# Mutational analysis of a nanobody designed against a cystatin domain-containing protein

The target is a cystatin domain-containing protein from *Sinocyclocheilus grahami*.

Target sequence: MSMPGGWSPVKPVTLEVIKICLEMRKQIEDNVENGSDSKVYIPLVYSSQIVNGTNYVVKVFLGGRDDGVCVHAKVHQALACSGGKLTLSGFQFPKTFGEPLNPF

Starting nanobody, numbered sequentially along the chain: EVQLVESGGGLVQPGGSLRLSCAASGYNLNFFYNGWYRQAPGKGREFVAAIIIFGVTGYADSVKGRFTISRDNSKNTVYLQMNSLRAEDTAVYYCAAISYRDLNRLYWGQGTQVTVSS

Backbone model:
């Protein structure tokens, strides 16, 4: 089990992480080009880090040709006392399916 | 040691239906992603449908409304229900999966032929 920089091990998404990804869908999709196969959006795995709120990095599968293409998105969730707002704080695109999710 | 085996392919007339099955051997690999891809002669493999835990699904635009992916955990089997089949659906259909033990690897089946012809 590895905890680089206070990040959790990479794990399959939970229901909570799926909800975060769905809430951020428009912002994430706006930063990657929608292909002609455009409506595939499936969160796969994530890592999280608690830092005055919570940072998430998530691999999201977007479909496409061959094995498909992914985005690695970074989302910050503010503390609950500050409203728990979600912000897209970074992304890496394109990513392959087999490419490891590394926190950034 | 993981083996994914597709079945249910065959010859069907346009407008017809087929149900493909994908069974996993070597129990307890616990897949959190299951997908279907297809490859027509002379073309690249393309994504068709996928399902993950908690029932989240995704479909290629070309099959939306006609194909339904589902998972029966009691049988460790994933299905693709294909309705309103068209000639352009003719392809070898492959199932794919990601297990909890190897998050960076797609496991692939050997494929099952679907032919839609008059």
């Amino acid at each position: 089990m590895s905890m680089p920089g206070g990040w959790s091990p990479v794990k399959p998404v939970t229901l909570e992480v799926i909800k975060i990804c769905l809430e951020m869908r428009k912002q994430i999709e706006d930063n990657v080009e929608n292909g002609s196969d455009s409506k595939v959006y499936i969160p796969l795995v994530y890592s999280s880090q608690i830092v005055n709120g919570t940072n998430y990095v998530v691999k999201v599968f977007l479909g496409g040709r061959d094995d498909g293409v992914c985005v690695h998105a970074k989302v910050h969730q503010a503390l609950a006392c500050s409203g728990g707002k979600l912000t897209l704080s970074g992304f890496q695109f394109p990513k392959t399916f087999g490419e490891p999710l590394n926190p950034f | 040691e993981v083996q994914l085996v597709e079945s249910g392919g065959g010859l069907v007339q346009p407008g017809g239906s087929l149900r493909l099955s994908c069974a996993a051997s070597g129990y307890n690999l616990n897949f959190f992603y299951n997908g279907w891809y297809r490859q027509a002669p002379g073309k690249g493999r393309e994504f068709v449908a996928a399902i993950i835990i908690f029932g989240v699904t995704g479909y290629a635009d070309s099959v939306k409304g006609r194909f339904t992916i589902s998972r029966d955990n009691s049988k460790n089997t994933v299905y693709l229900q294909m309705n309103s089949l068209r000639a352009e659906d003719t392809a070898v259909y492959y199932c794919a999966a990601i297990s909890y033990r190897d998050l960076n690897r797609l496991y692939w089946g050997q494929g099952t032929q679907v032919t839609v012809s008059s």

All structures and binding outcomes described here are computed, and none is measured.

## 1. Y100I

Our model suggests that Y100I hinders recognition of the target. In the starting design, which is the first reference, CDR3 residue Y100 rests against target P12, whereas the variant cannot be placed reliably on the target. Aromatic rings stack well on proline, and a branched isoleucine is probably a poor substitute. Y100 is retained.

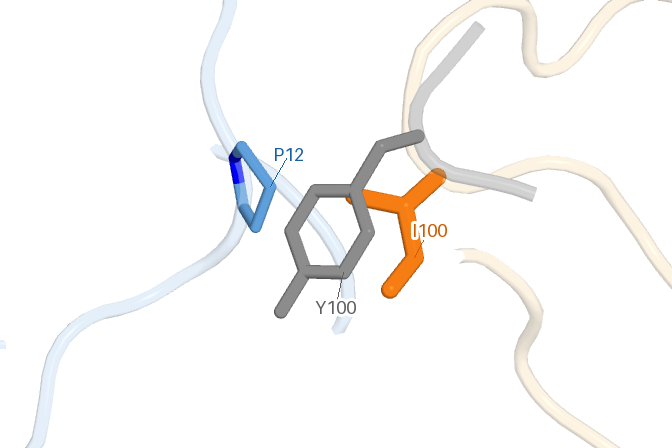
Y100I beside target P12, with the old side chain in gray, the new one in orange and the target in blue. Here and below, any dashes link polar atoms that lie close in one sampled model; only those that persist from model to model count as bonds in the text.

## 2. F32D and T57I

Carrying F32D and T57I, the binder is predicted to bind less well than the reference. F32, in CDR1, covers a nonpolar patch formed by target P12, L44 and V45, while T57, in CDR2, only grazes target I42. The variant's binding mode is uncertain. Burying a charge on that patch is the likelier cause, although the mutations are not separated, and neither is kept.

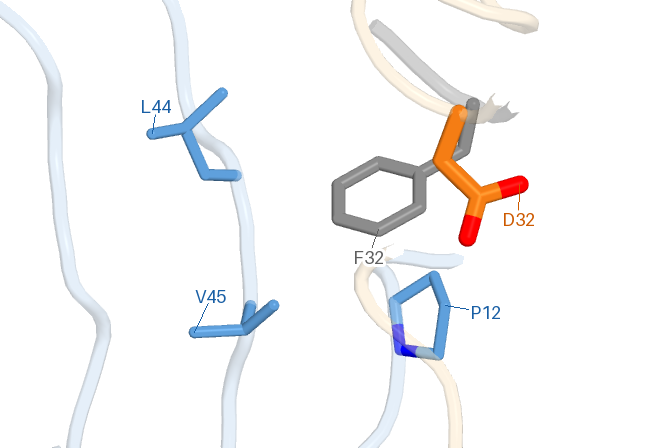
F32D near target P12, L44 and V45, with the variant superimposed on the earlier pose.

## 3. Y33F

When Y33F is introduced, predicted binding improves greatly. This CDR1 residue lies against target L44 and F97 both before and after, so the contacts alone do not explain the gain. Only a hydroxyl is removed, which suggests that a polar group is costly in these hydrophobic surroundings. The variant becomes the reference.

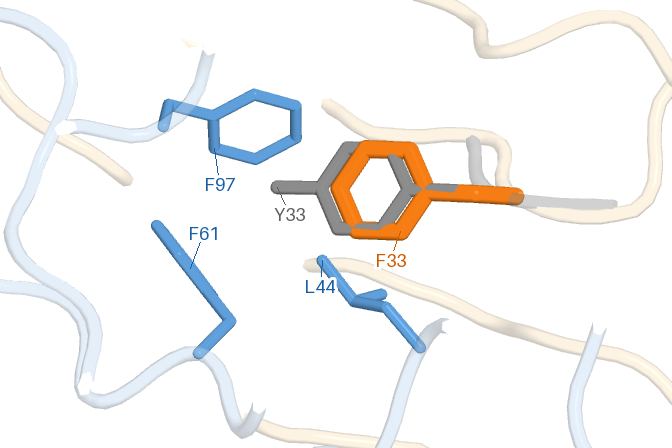
Y33F with target L44, F61 and F97.

## 4. F32W and G58I

With F32W and G58I, the binder is expected to bind much less tightly. In the reference, F32 sits on target P12, L44 and V45, and CDR2 residue G58 skims target I42. No dependable pose emerges for the variant. Both mutations add bulk, so either could crowd the interface, and both are discarded.

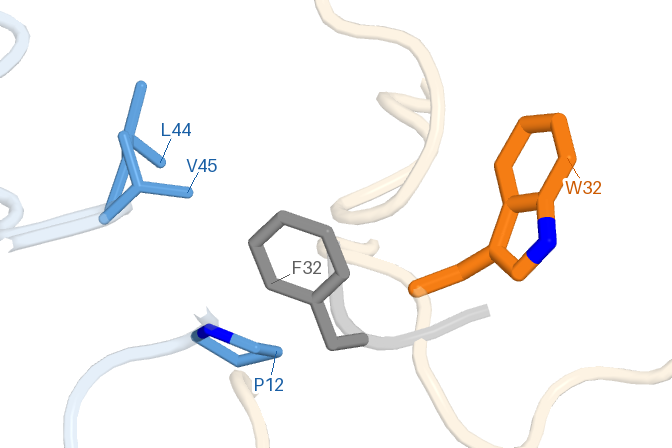
F32W with target P12, L44 and V45.

## 5. L103I and L106F

The CDR3 pair L103I and L106F amounts to a predicted downgrade in binding. Residue 103 keeps target V10, P12 and V45 but loses K11, and residue 106 stays on target F97. The small change in contacts leaves the cause unclear, though side-chain shape may matter as well as hydrophobicity. Both leucines remain.

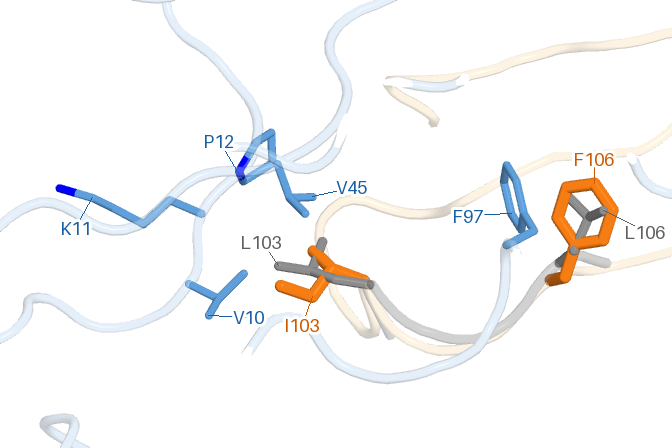
L103I and L106F with target V10, K11, P12, V45 and F97.

## 6. F32Y and I98A

Together, F32Y and I98A appear beneficial to predicted binding. In CDR3, A98 still reaches target F97, so the larger isoleucine is not needed for that contact. Y32 no longer holds steadily to target P12, L44 and V45, but binder F33 gains target F61, Y100 gains V45 and D61 gains K39. Binder V56 loses target I18, and L103 loses V10 and K11. These mixed shifts credit neither mutation individually, and both enter the reference.

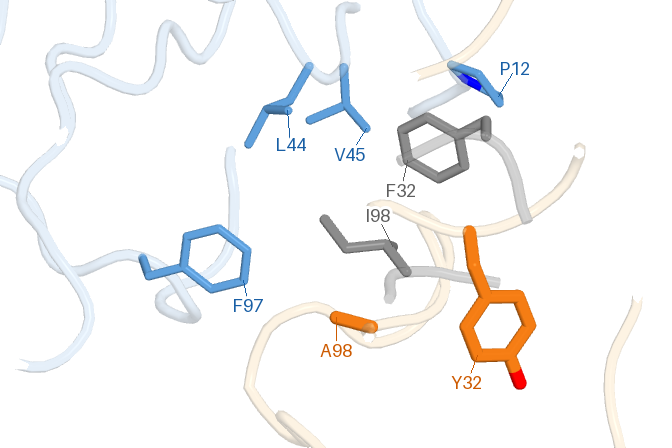
F32Y and I98A with target P12, L44, V45 and F97.

## 7. F54G and L103G

The model suggests that F54G and L103G severely hinder recognition. CDR2 residue F54 covers target T14, L15 and I18, at the start of a helix, while L103 now meets target V45, K59 and F97. The glycines merely brush target L15 and G98, respectively. Binder Y32 settles onto the P12 patch, but this apparently cannot offset losing two large hydrophobic side chains. The reference is unchanged.

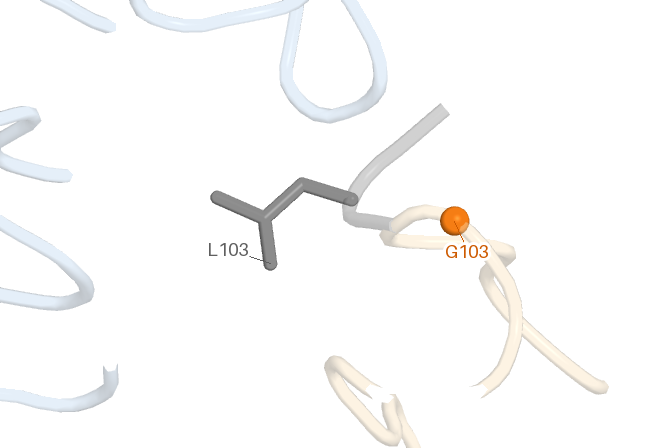
L103G, with the old binder superimposed on the new pose and no target residue close enough to be drawn.

## 8. I53G and N104F

Carrying I53G and N104F, the binder is improved in predicted binding. CDR2 residue 53 makes only glancing contact in either form. In CDR3, however, N104 touches only target G98, whereas F104 spans target V45, K59 and the G98–L101 loop. Binder Y32 also engages target P12, L44 and V45, while Y100 gives up V45 and L103 gives up K59 and F97. The broad new aromatic contact plausibly drives the gain, although I53G may contribute. Both mutations are carried forward.

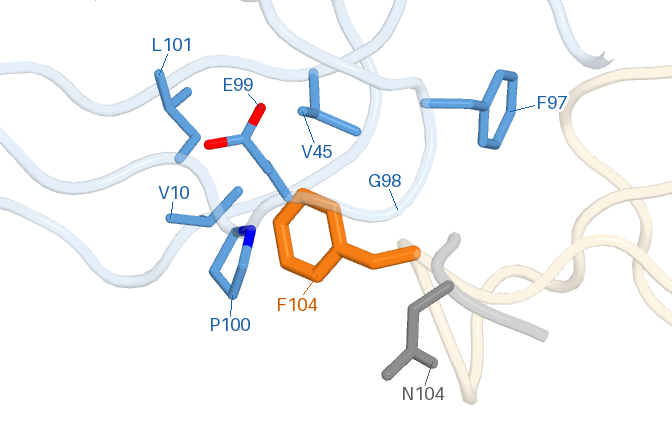
N104F with target V10, V45 and F97 through L101.

## 9. F54L and F104W

When F54L and F104W are introduced, predicted binding declines. L54 keeps target T14, L15 and I18, and W104 preserves most of the phenylalanine's contacts, exchanging target E99 for V10. Nearby, binder Y32 loses target L44 and L103 loses P12. The larger indole may disturb its neighbours, or leucine may cover the helix less fully. Neither is adopted.

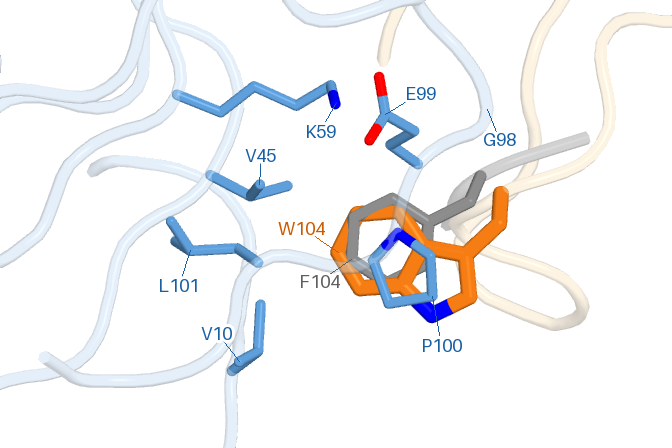
F104W with target V10, V45, K59 and G98 through L101.

## 10. F54L and F104M

With F54L and F104M, the binder is expected to bind less tightly. L54 again keeps its partners, but M104 leaves target K59 and the G98–L101 loop to lie on L44, V45 and F97. Binder L103 also loses target V10 and P12. A flexible chain may fill this site less well than a ring, but F54L, shared with round 9, could explain both declines. The reference stands.

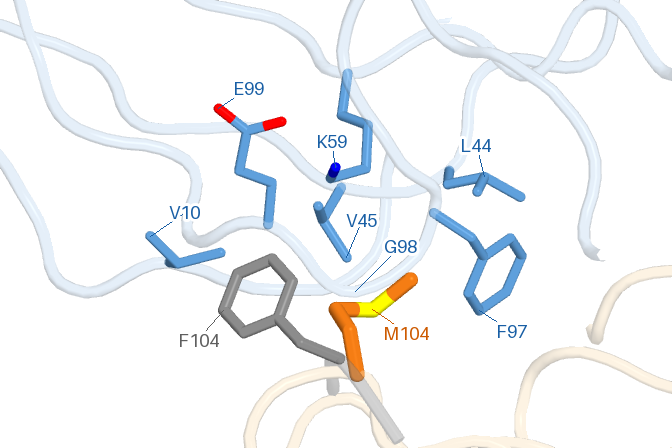
F104M with target V10, L44, V45, K59 and F97 through E99.

## 11. Y32N and L106D

Y32N with L106D represents a large downgrade in computed binding. In the reference, Y32 covers target P12, L44 and V45, and L106 lies against target D67 and F97. The variant has no well-defined pose. Asparagine offers little nonpolar surface, and aspartate could be repelled by D67, so either may be responsible. Both are dropped.

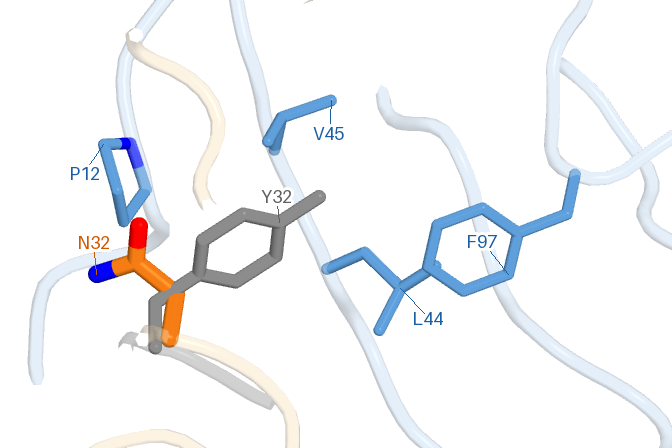
Y32N near target P12, L44, V45 and F97, with the variant superimposed on the earlier pose.

## 12. T57I and L106R

T57I and L106R appear strongly detrimental to predicted binding. Residue 57 still only grazes target I42. R106 keeps the leucine's contacts with target D67 and F97, and adds a salt bridge and a hydrogen bond to the backbone of D67. Binder Y32, however, loses all three of its partners. The new polar bonds may not repay the cost of burying a charge, though T57I, also present in round 2, cannot be excluded. Neither is retained.

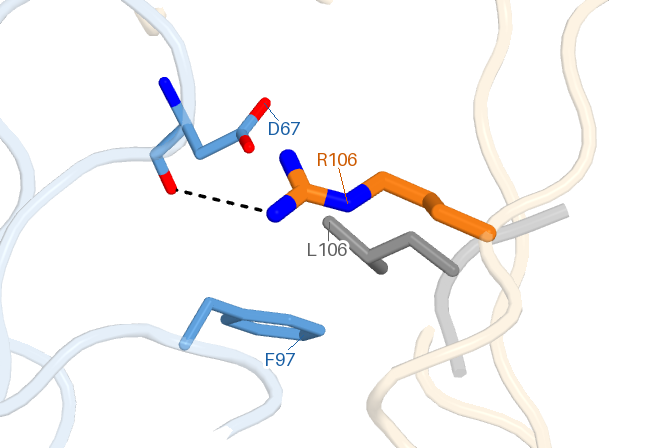
L106R with target D67 and F97.

## 13. Y32E and L106I

Our model suggests that Y32E and L106I greatly impair recognition. E32 makes no stable contact, and I106 keeps target F97 but loses D67. Binder Y100 moves onto target L44 and V45, while F33 loses L44 and L103 loses V10 and P12. As in round 2, a carboxylate seems ill suited to the patch that residue 32 covers, although L106I may share the blame. The reference is kept.

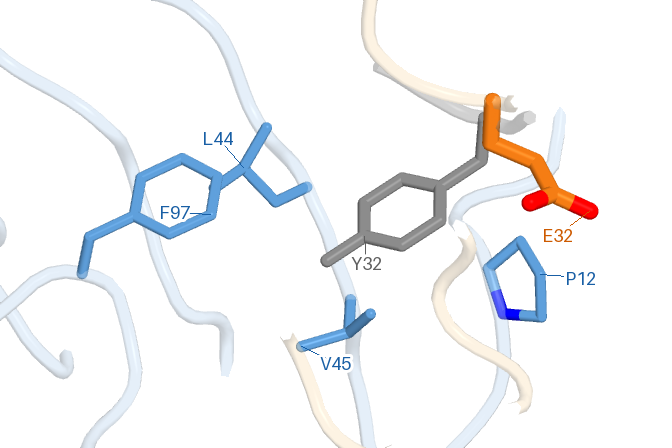
Y32E with target P12, L44, V45 and F97.

## 14. Y32V and I52R

Carrying Y32V and I52R, the binder is markedly impaired in predicted binding. V32 retains target P12 but no longer reaches L44 or V45. In CDR2, R52 stays on target I42, as the isoleucine does, and adds hydrogen bonds to the backbone of P43 and L44. These bonds presumably fail to compensate for the lost ring, or for a charge beside a nonpolar strand. Both mutations are rejected.

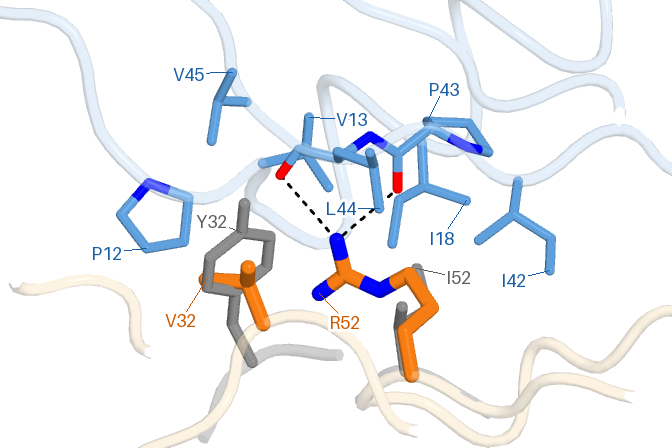
I52R and Y32V with target P12, V13, I18 and I42 through V45.

## 15. F33V

When F33V is introduced, computed binding declines sharply. F33 touches target L44, F61 and F97, whereas valine reaches only L44. Binder Y32 also comes away from its patch, and new contacts made by Y100 and L103 do not make up the deficit. Together with round 3, this single mutation suggests that position 33 needs a nonpolar side chain large enough to reach the target's aromatic rings. F33 stays.

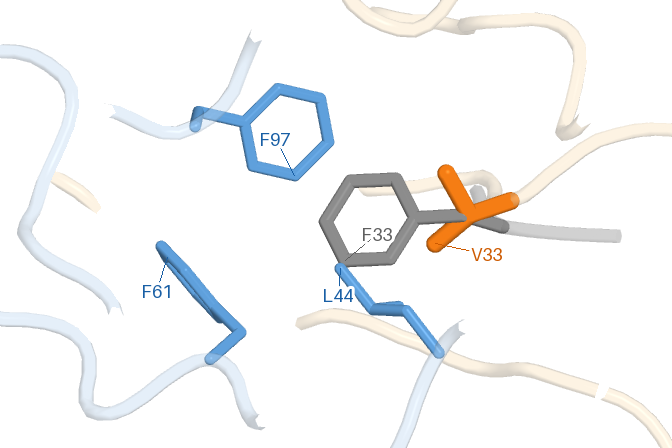
F33V with target L44, F61 and F97.

## 16. L103K and F104L

With L103K and F104L, the binder is expected to bind less tightly. K103 abandons target V10 and P12 and only skims G98. L104 lies on target L44, V45, K59 and F97 but, like methionine, misses the G98–L101 loop. Binder Y32 also loses target V45. Reduced nonpolar coverage at either position could account for the decline, and neither mutation is kept.

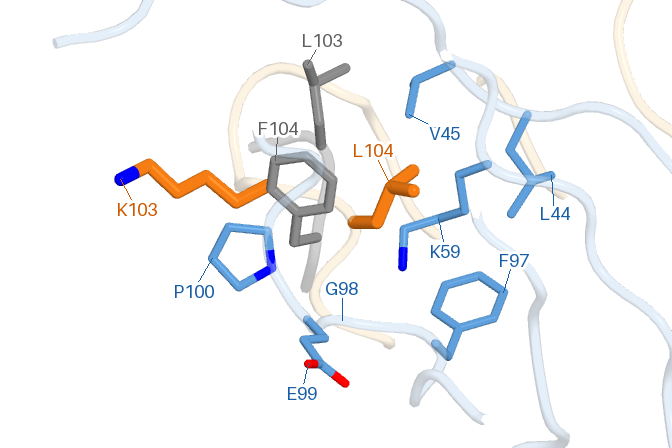
F104L and L103K with target L44, V45, K59 and F97 through P100.

## The final design and the target's preferences

The best design is that of round 8, carrying F32Y, Y33F, I53G, I98A and N104F. It is predicted to bind far better than the starting nanobody, with a confidently modelled interface.

Final sequence: EVQLVESGGGLVQPGGSLRLSCAASGYNLNFYFNGWYRQAPGKGREFVAAIIGFGVTGYADSVKGRFTISRDNSKNTVYLQMNSLRAEDTAVYYCAAASYRDLFRLYWGQGTQVTVSS

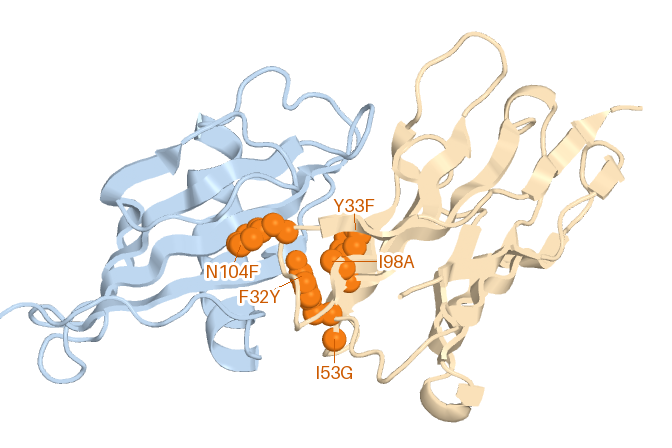
The final complex, with the target in pale blue, the binder in pale orange and the side chains that differ from the start as orange spheres.

The predictions favor a mainly hydrophobic interface built on aromatic rings. The clearest preferences, each isolated by a single mutation, are phenylalanine at binder position 33, against target L44, F61 and F97, and tyrosine over isoleucine at 100, against P12. Paired mutations point less firmly to tyrosine or phenylalanine at 32, over target P12, L44 and V45, and to phenylalanine both at 54, on T14, L15 and I18, and at 104, along the G98–L101 loop.

Aliphatic residues complete the binder's surface: I52 on target I42, L103 on V10 and P12, and L106 on D67 and F97, with alanine sufficient at 98. The unmutated framework adds F47 on target V40, F61 and G63, and polar bonds from Y37 and R45 to target D66 and D67.

The predictions disfavor variants that put charges at binder positions 32, 52, 103 or 106, even when new hydrogen bonds or a salt bridge form. They also argue against shrinking the contacting rings, or enlarging those at 32 and 104 to tryptophan.